Mutating a minibinder against molybdopterin synthase

The target is the molybdopterin synthase catalytic subunit from Alphaproteobacteria.

Target sequence: METRLTTETIDAAAELDRFTKAVPGAGAVVSFTGIVRGGNGVTALELDHYPGMTEASIESLARETGSRFGISSLLAVHRAGHIPAGETVVFVAAAAEHRRAAFQAADCLMDRLKTDAVFWKREITAGGGARRIEPHDKDHEDQRRWMEDDGGHR

Starting binder sequence: DEEFEREYLKYMLLPLLRFALSQYRFYGVETEEELKEYFKKLKEKFKSLNSEKEAKELIEKFAKALLKALEEGNFKALIEEFEKILQ

This is the structural model for those sequences.
């Protein structure tokens, strides 16, 4: 299991290749690449973090996800700072014996990171204005789905 | 301006509170109602602060307590630190 917080560009293809080579016995690898969307005047996302705390929150969420689905092969690389539209903000990968656990772990970890990782998010607009972002009701609903189903999932 | 700064500092607190709540449920500690009550008191104390310095100090104390609880796996310590902060 590996988690990283970086202010540098994420190379998702390189991360996937490195992760896959590190799990030679896996029957499935699932990855997700989160990309900053532009439009409606939005040109970038800014993510502030609290040094030490943000890193620990990401690591905790990854460990909890791995424990839930019985897997230890997880990767989360999250970017912080100023992230232009079109660039990668997060890369997640999960490996498991069978595809269902790998899909569930990757999906769950992304829901947890969106909702519970300790970040302060702002959208940057043309002209340099900034707007604070709070989690959407949908993000909380997605996370609640995993929490409510915890005892029922197999 | 001071209301704006208080709203900004309140904004800074929310991600820490959200993460803390997510951790109680996964570690099986049945103090969620107690933790929510302490968070309510913390939010009220934050609104009553008269300076940006005091507000930043409160946020730092909370963040340090949360990090310590996470590192130790001991949310009882987090509740104890909240009681000190709220006094």
């Amino acid at each position: 299991m590996e988690t990283r917080l970086t202010t540098e560009t994420i190379d998702a293809a390189a991360e996937l290749d490195r992760f896959t080579k590190a799990v030679p016995g896996a029957g499935a690898v699932v990855s997700f690449t989160g990309i900053v969307r532009g439009g409606n005047g939005v040109t970038a996302l800014e993510l502030d973090h609290y040094p030490g705390m943000t890193e620990a929150s990401i690591e905790s969420l990854a460990r909890e996800t791995g424990s839930r689905f019985g897997i230890s092969s997880l990767l989360a690389v999250h970017r912080a700072g100023h992230i232009p539209a079109g660039e990668t903000v997060v890369f997640v990968a999960a490996a498991a014996e069978h595809r269902r656990a790998a899909f569930q772990a990757a999906d769950c970890l992304m829901d947890r990171l969106k909702t519970d990782a300790v970040f302060w998010k702002r959208e940057i607009t043309a002209g340099g204005g900034a707007r604070r972002i709070e989690p959407h009701d949908k993000d909380h609903e997605d996370q609640r789905r995993w929490m409510e189903d915890d005892g029922g999932h197999r | 301006d001071e209301e704006f700064e208080r709203e900004y500092l309140k904004y800074m607190l929310l991600p820490l509170l959200r993460f803390a709540l997510s951790q109680y449920r996964f570690y099986g500690v049945e103090t969620e109602e107690e933790l929510k009550e302490y968070f309510k008191k913390l939010k009220e104390k934050f609104k009553s602060l008269n300076s940006e310095k005091e507000a930043k100090e409160l946020i730092e104390k909370f963040a340090k307590a949360l990090l310590k609880a996470l590192e130790e796996g001991n949310f009882k310590a987090l509740i104890e630190e909240f009681e000190k902060i709220l006094q």

All structures and binding changes described here are computed, not measured.

The binder is first changed by K10→E, and the predicted result is stronger binding. Neither side chain at this site in the binder's first helix keeps steady contact with the target. Nearby, binder Y11 gains contact with target E134, while binder R18 loses target T115. These contacts do not clearly explain the gain. K10→E is carried forward.

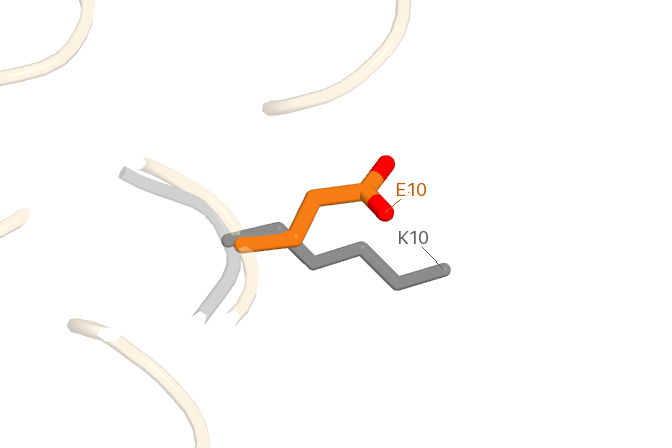
K10→E, with no target residue close enough to draw; close-ups show the old side chain in gray, the new one in orange and target residues in blue. Only one of the repeated predictions is pictured each time, with dashes for its possible hydrogen bonds; a bond that most other predictions lack is treated as absent in the text.

If F19→V is made in the best design so far, the binder is expected to bind much worse. In the first helix, the ring of F19 lies against target M53, S57, S60, L61 and V118. The smaller valine reaches only S57 and V118, and a new hydrogen bond from binder S22 to target R112 does not make up for it. This largely nonpolar patch appears to need a bulky side chain to cover it, so F19 stays.

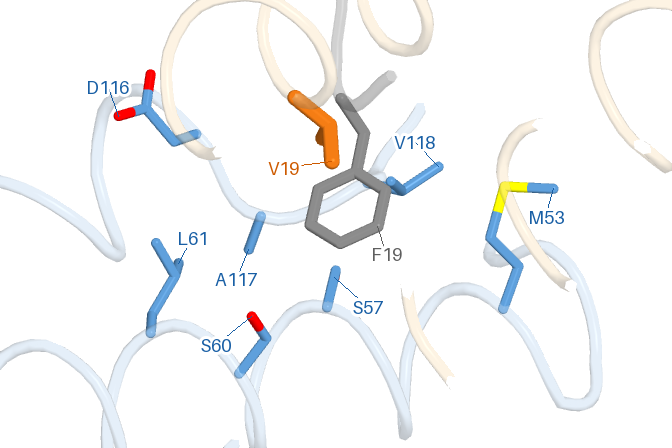
F19→V with target M53, S57, S60, L61 and V118.

Once F4→L + R25→H + Y27→S + A63→L is introduced, the modelled interaction weakens. Binder H25 still touches target M147 but loses the arginine's hydrogen bond to its backbone. L4 gives up a faint contact with target R132, and S27 gives up similar ones with target S60 and E64. In the binder's third helix, L63 adds target M53 to the Y50 contact that alanine already makes. Several small losses may outweigh that addition, but no single mutation can be blamed, and the set is discarded.

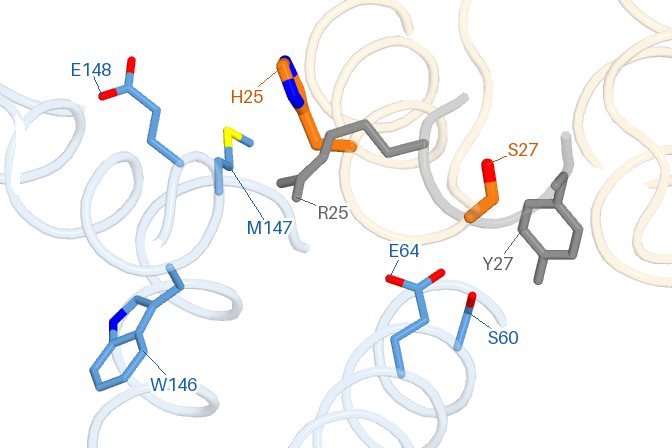
R25→H and Y27→S with target S60, E64, W146 and M147.

With Y11→G, the complex is predicted to hold about as well as before. The binder's tyrosine rests against target W120, R132 and E134 and hydrogen bonds to the backbone of K121. Glycine only grazes the first three, and binder Y8 also loses target R132. The contacts do not explain why so large a deletion is tolerated, a reminder that a residue with many neighbors may contribute little overall. The mutation is not adopted.

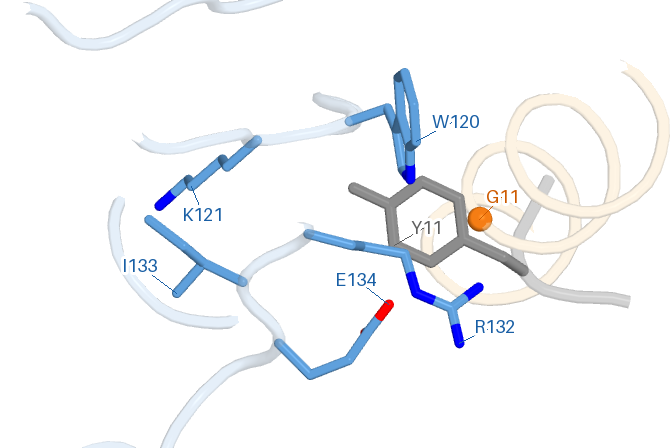
Y11→G with target W120, K121, R132 and E134.

The Y11→E + R25→V + E60→Y + L67→G mutant is dropped, with far worse predicted binding. Binder E11 retains only target W120, and V25 loses target M147. In the third helix, Y60 settles against target Y50 and P51, but G67 lacks the side chain that lay on target M53. The binder shifts position, and its F19 and S22 lose target S60 and D116, respectively. Since removing the tyrosine at position 11 is tolerated alone, the lost leucine is a plausible culprit, though it is not tested separately.

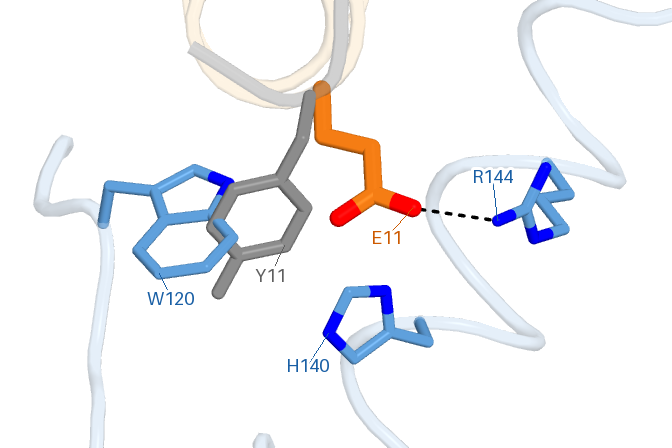
Y11→E with target W120, H140 and R144, the old binder laid onto the new pose.

The binder is next changed by R25→K, with essentially no effect on predicted binding. Lysine keeps the positive charge but loses the hydrogen bond to the backbone of target M147 and only brushes that residue. This bond therefore seems to be worth little, which also makes its loss a weak explanation for the earlier mutants that changed R25. The arginine stays.

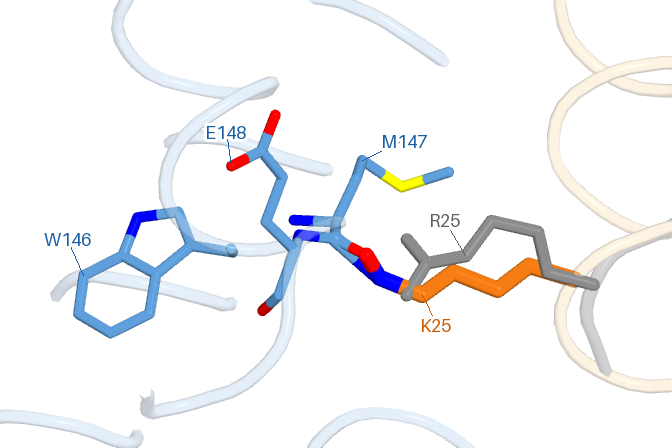
R25→K with target W146, M147 and E148.

If Y8→Q + Y11→Q + E60→L + L70→N is made, the binder is predicted to bind far worse. The mutant cannot be placed reliably on the target, so its new contacts are unknown. It removes both binder tyrosines near target R132, changes a glutamate at the edge of target Y50, and puts a polar amide where leucine skims target M53, A56 and S60. Losing so much nonpolar surface may undermine both docking and the packing of the binder's own helices. None of these mutations is kept.

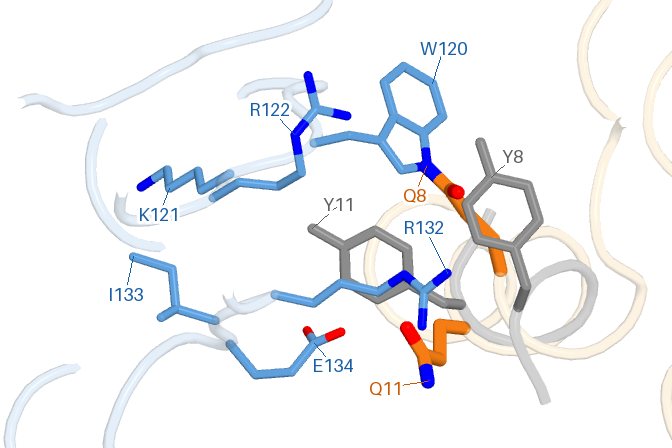
Y8→Q and Y11→Q with target W120, K121, R132 and E134, the mutant laid onto the earlier design's pose.

Once F4→Y + F19→E + S22→D + L70→Q is introduced, the computed interaction weakens sharply. Again, no trustworthy arrangement emerges. In the earlier pose, binder E19 would put a charge on the patch around target M53, L61 and V118, and D22 would face the like charge of target D116. Both are plausible penalties, and the first agrees with the cost of valine at position 19. Their effects cannot be separated from those at binder positions 4 and 70, and the set is discarded.

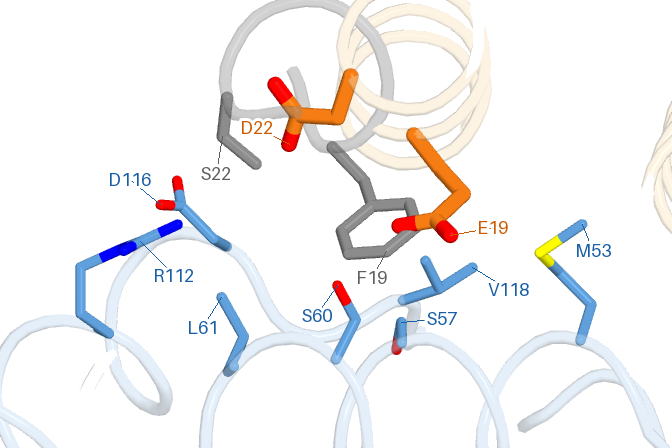
F19→E and S22→D with target M53, L61, R112, D116 and V118.

After L14→F, the predicted strength of the complex stays much the same. Both side chains at this first-helix site make only glancing contact with target E134, and binder Y11 loses its own contact with that residue. The added ring apparently finds no nonpolar surface to cover, so L14 remains.

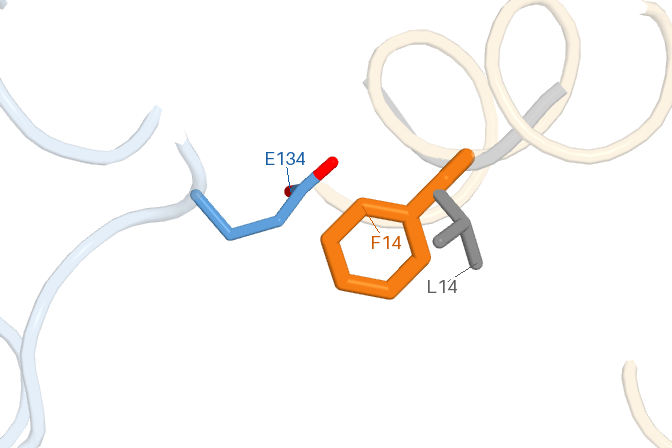
L14→F with target E134.

The P15→A mutant is a keeper, predicted to bind far better. The binder's proline sits against target V118, F119 and W120, which alanine touches only lightly. The gains appear elsewhere: binder Y8 meets target D48 and W120, and binder M12 meets target Y50, although it loses a backbone hydrogen bond to W120. Proline lacks the backbone NH needed for regular helical hydrogen bonding, whereas alanine favors helices. The swap may therefore let the first helix seat itself better. This becomes the best design so far.

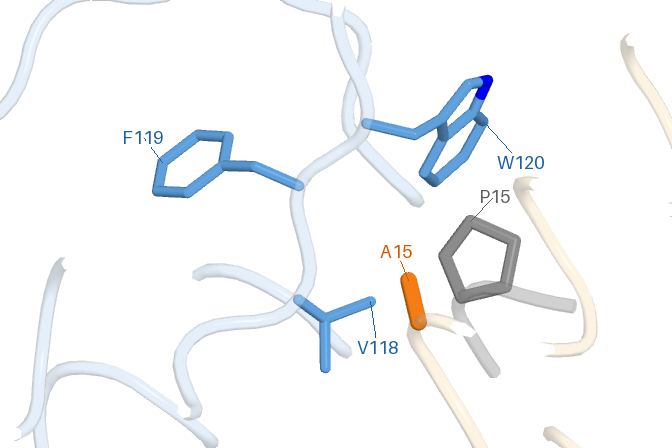
P15→A with target V118, F119 and W120.

The binder is then changed by Y8→F, and predicted binding suffers. The tyrosine contacts target D48, W120 and R132, while phenylalanine keeps only W120. The pose shifts, with binder Y11 gaining a hydrogen bond to the backbone of target K121 and binder L70 losing target A56. Only a hydroxyl has been removed, which suggests that this polar tip helps position the ring among the target's charged residues. Y8 is retained.

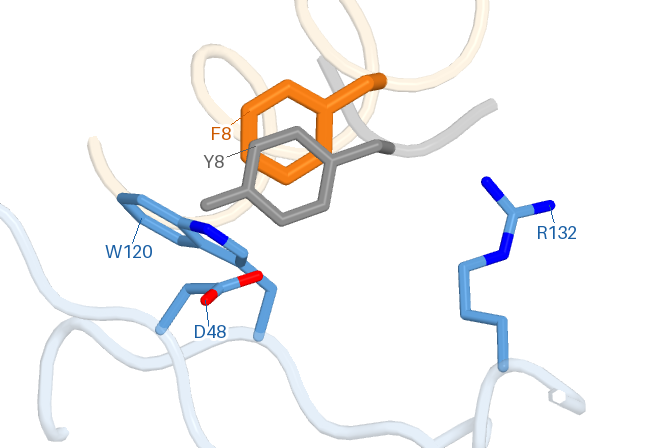
Y8→F with target D48, W120 and R132.

If E7→L + Y11→D + L70→V + E81→D is made, the binder is expected to bind better. Binder D11 gives up the tyrosine's contact with target H136 but stays against W120 and forms a salt bridge with R132. L7 touches that same arginine, as the glutamate did. V70 loosens contact with target A56 and S60, position 81 in the fourth helix remains out of contact, and binder Q23 loses its hydrogen bond to target S60. The new charge pair is an appealing explanation, but no mutant isolates it. All four mutations are carried forward.

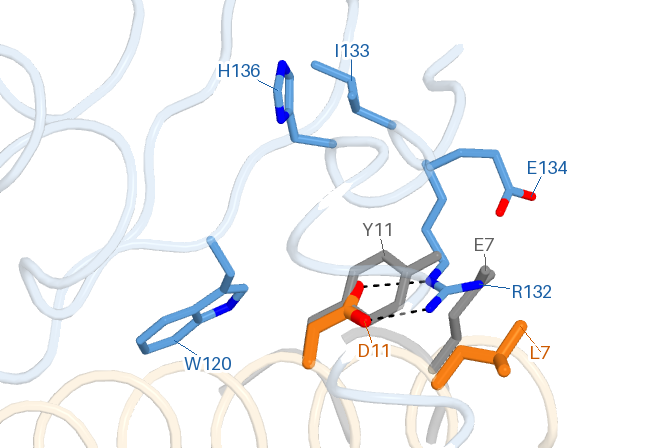
E7→L and Y11→D with target W120, R132, E134 and H136.

Once Q23→S is introduced, the modelled interaction persists at about the same strength. The binder's glutamine hydrogen bonds to target E64, whereas the shorter serine bonds to target R112. Binder S22 and Y27 gain hydrogen bonds to target R112 and S60, respectively, while binder F19 loses contact with target D116. Exposed polar groups can also bond to water, which may be why rearranging their partners yields no net gain. Q23 stays.

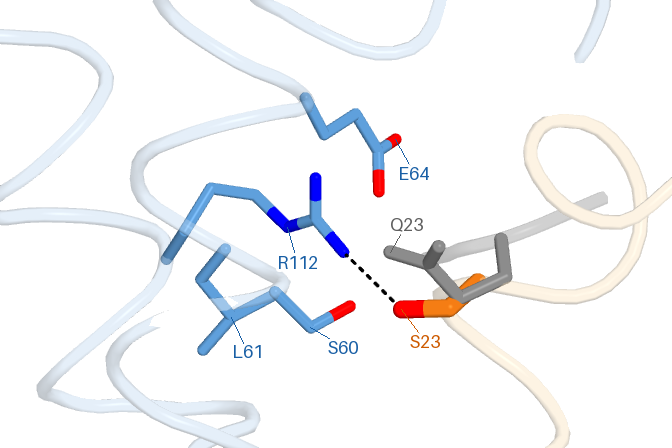
Q23→S with target S60, E64 and R112.

Owing to A15→L + L17→N + E33→S + K43→L, the complex is predicted to weaken. Alanine at binder position 15 now nestles against target V118 and W120, but the larger leucine keeps only W120. N17 loses a faint contact with target W146, and the two second-helix positions have no steady target contact before or after. The binder moves, gaining contacts through F4 and Y8 but losing those of D11 with target W120 and M12 with target Y50. Its R18 also loses a hydrogen bond to the backbone of target F119. Crowding at position 15 could explain this, though the other mutations may contribute. The set is dropped.

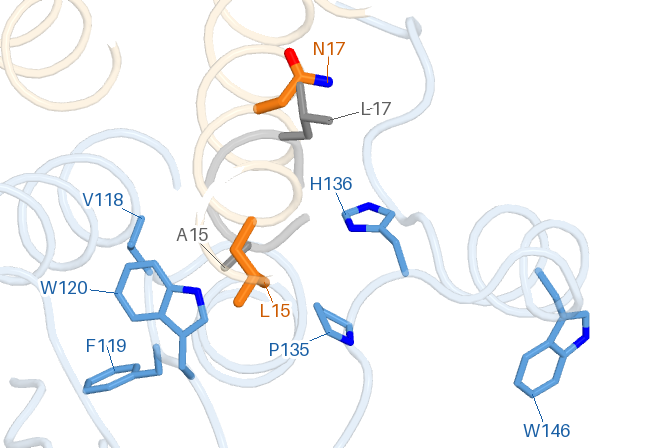
A15→L and L17→N with target V118, F119, W120 and W146.

The L7→E + D11→M + M12→I + E37→Q mutant brings neither gain nor loss in predicted binding. Binder E7 loses target R132, and M11 trades the salt bridge for contact with target P135 while keeping W120. I12 touches target Y50 and W120 just as methionine does, and position 37 stays out of contact. Binder Y8 gains a hydrogen bond to target W120. The salt bridge thus appears replaceable, at least in this combination. These mutations are not adopted.

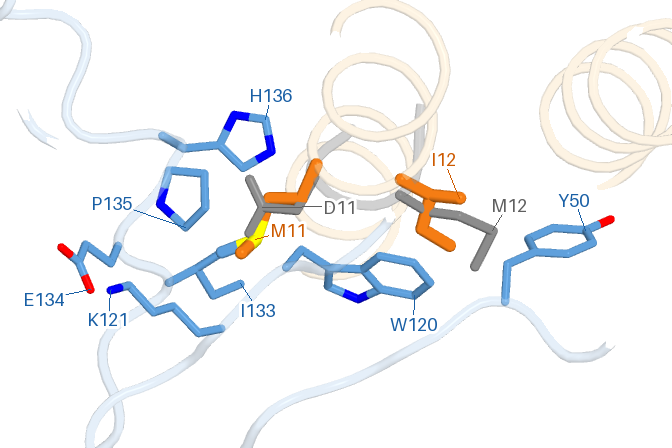
D11→M and M12→I with target Y50, W120, E134 and P135.

The best design overall carries E7→L + K10→E + Y11→D + P15→A + L70→V + E81→D. It is predicted to bind far better than the starting binder, with a confidently modelled interface.

Final binder sequence: DEEFERLYLEDMLLALLRFALSQYRFYGVETEEELKEYFKKLKEKFKSLNSEKEAKELIEKFAKALLKAVEEGNFKALIEDFEKILQ

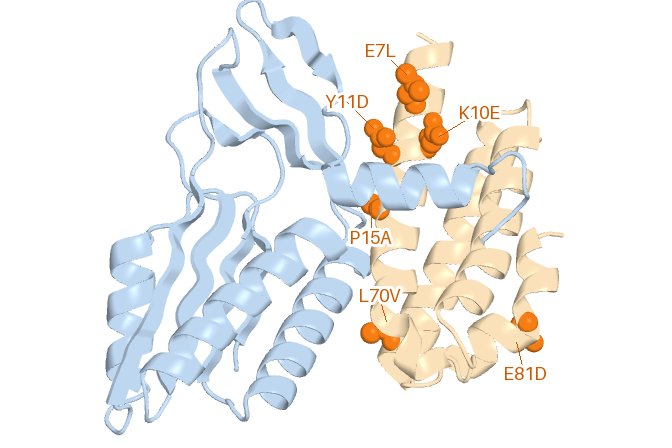
The final complex, with the target in pale blue, the binder in pale orange and side chains that differ from the start as orange spheres.

For this target, the predictions favor a binder whose first helix carries most of the interface. Binder position 19 wants a large nonpolar side chain such as phenylalanine to cover target M53, L61 and V118. Position 15 does best with a small, helix-forming alanine beside target V118 and W120. Position 8 prefers tyrosine, which in the final model lies against target W120 and hydrogen bonds to D48. Nonpolar binder residues complete the surface, with M12 and A63 against target Y50, and L16, L66 and L67 against target M53, although none is tested alone.

The predictions allow more freedom at binder positions 11, 14, 23 and 25, with aspartate at 11 offering a partner for target R132. They argue against shrinking F19, placing proline at 15 or removing the hydroxyl of Y8. On the weaker evidence of combined mutants, they also discourage charge at 19, acid at 22, leucine at 15, glycine at 67 and polar amides at 70.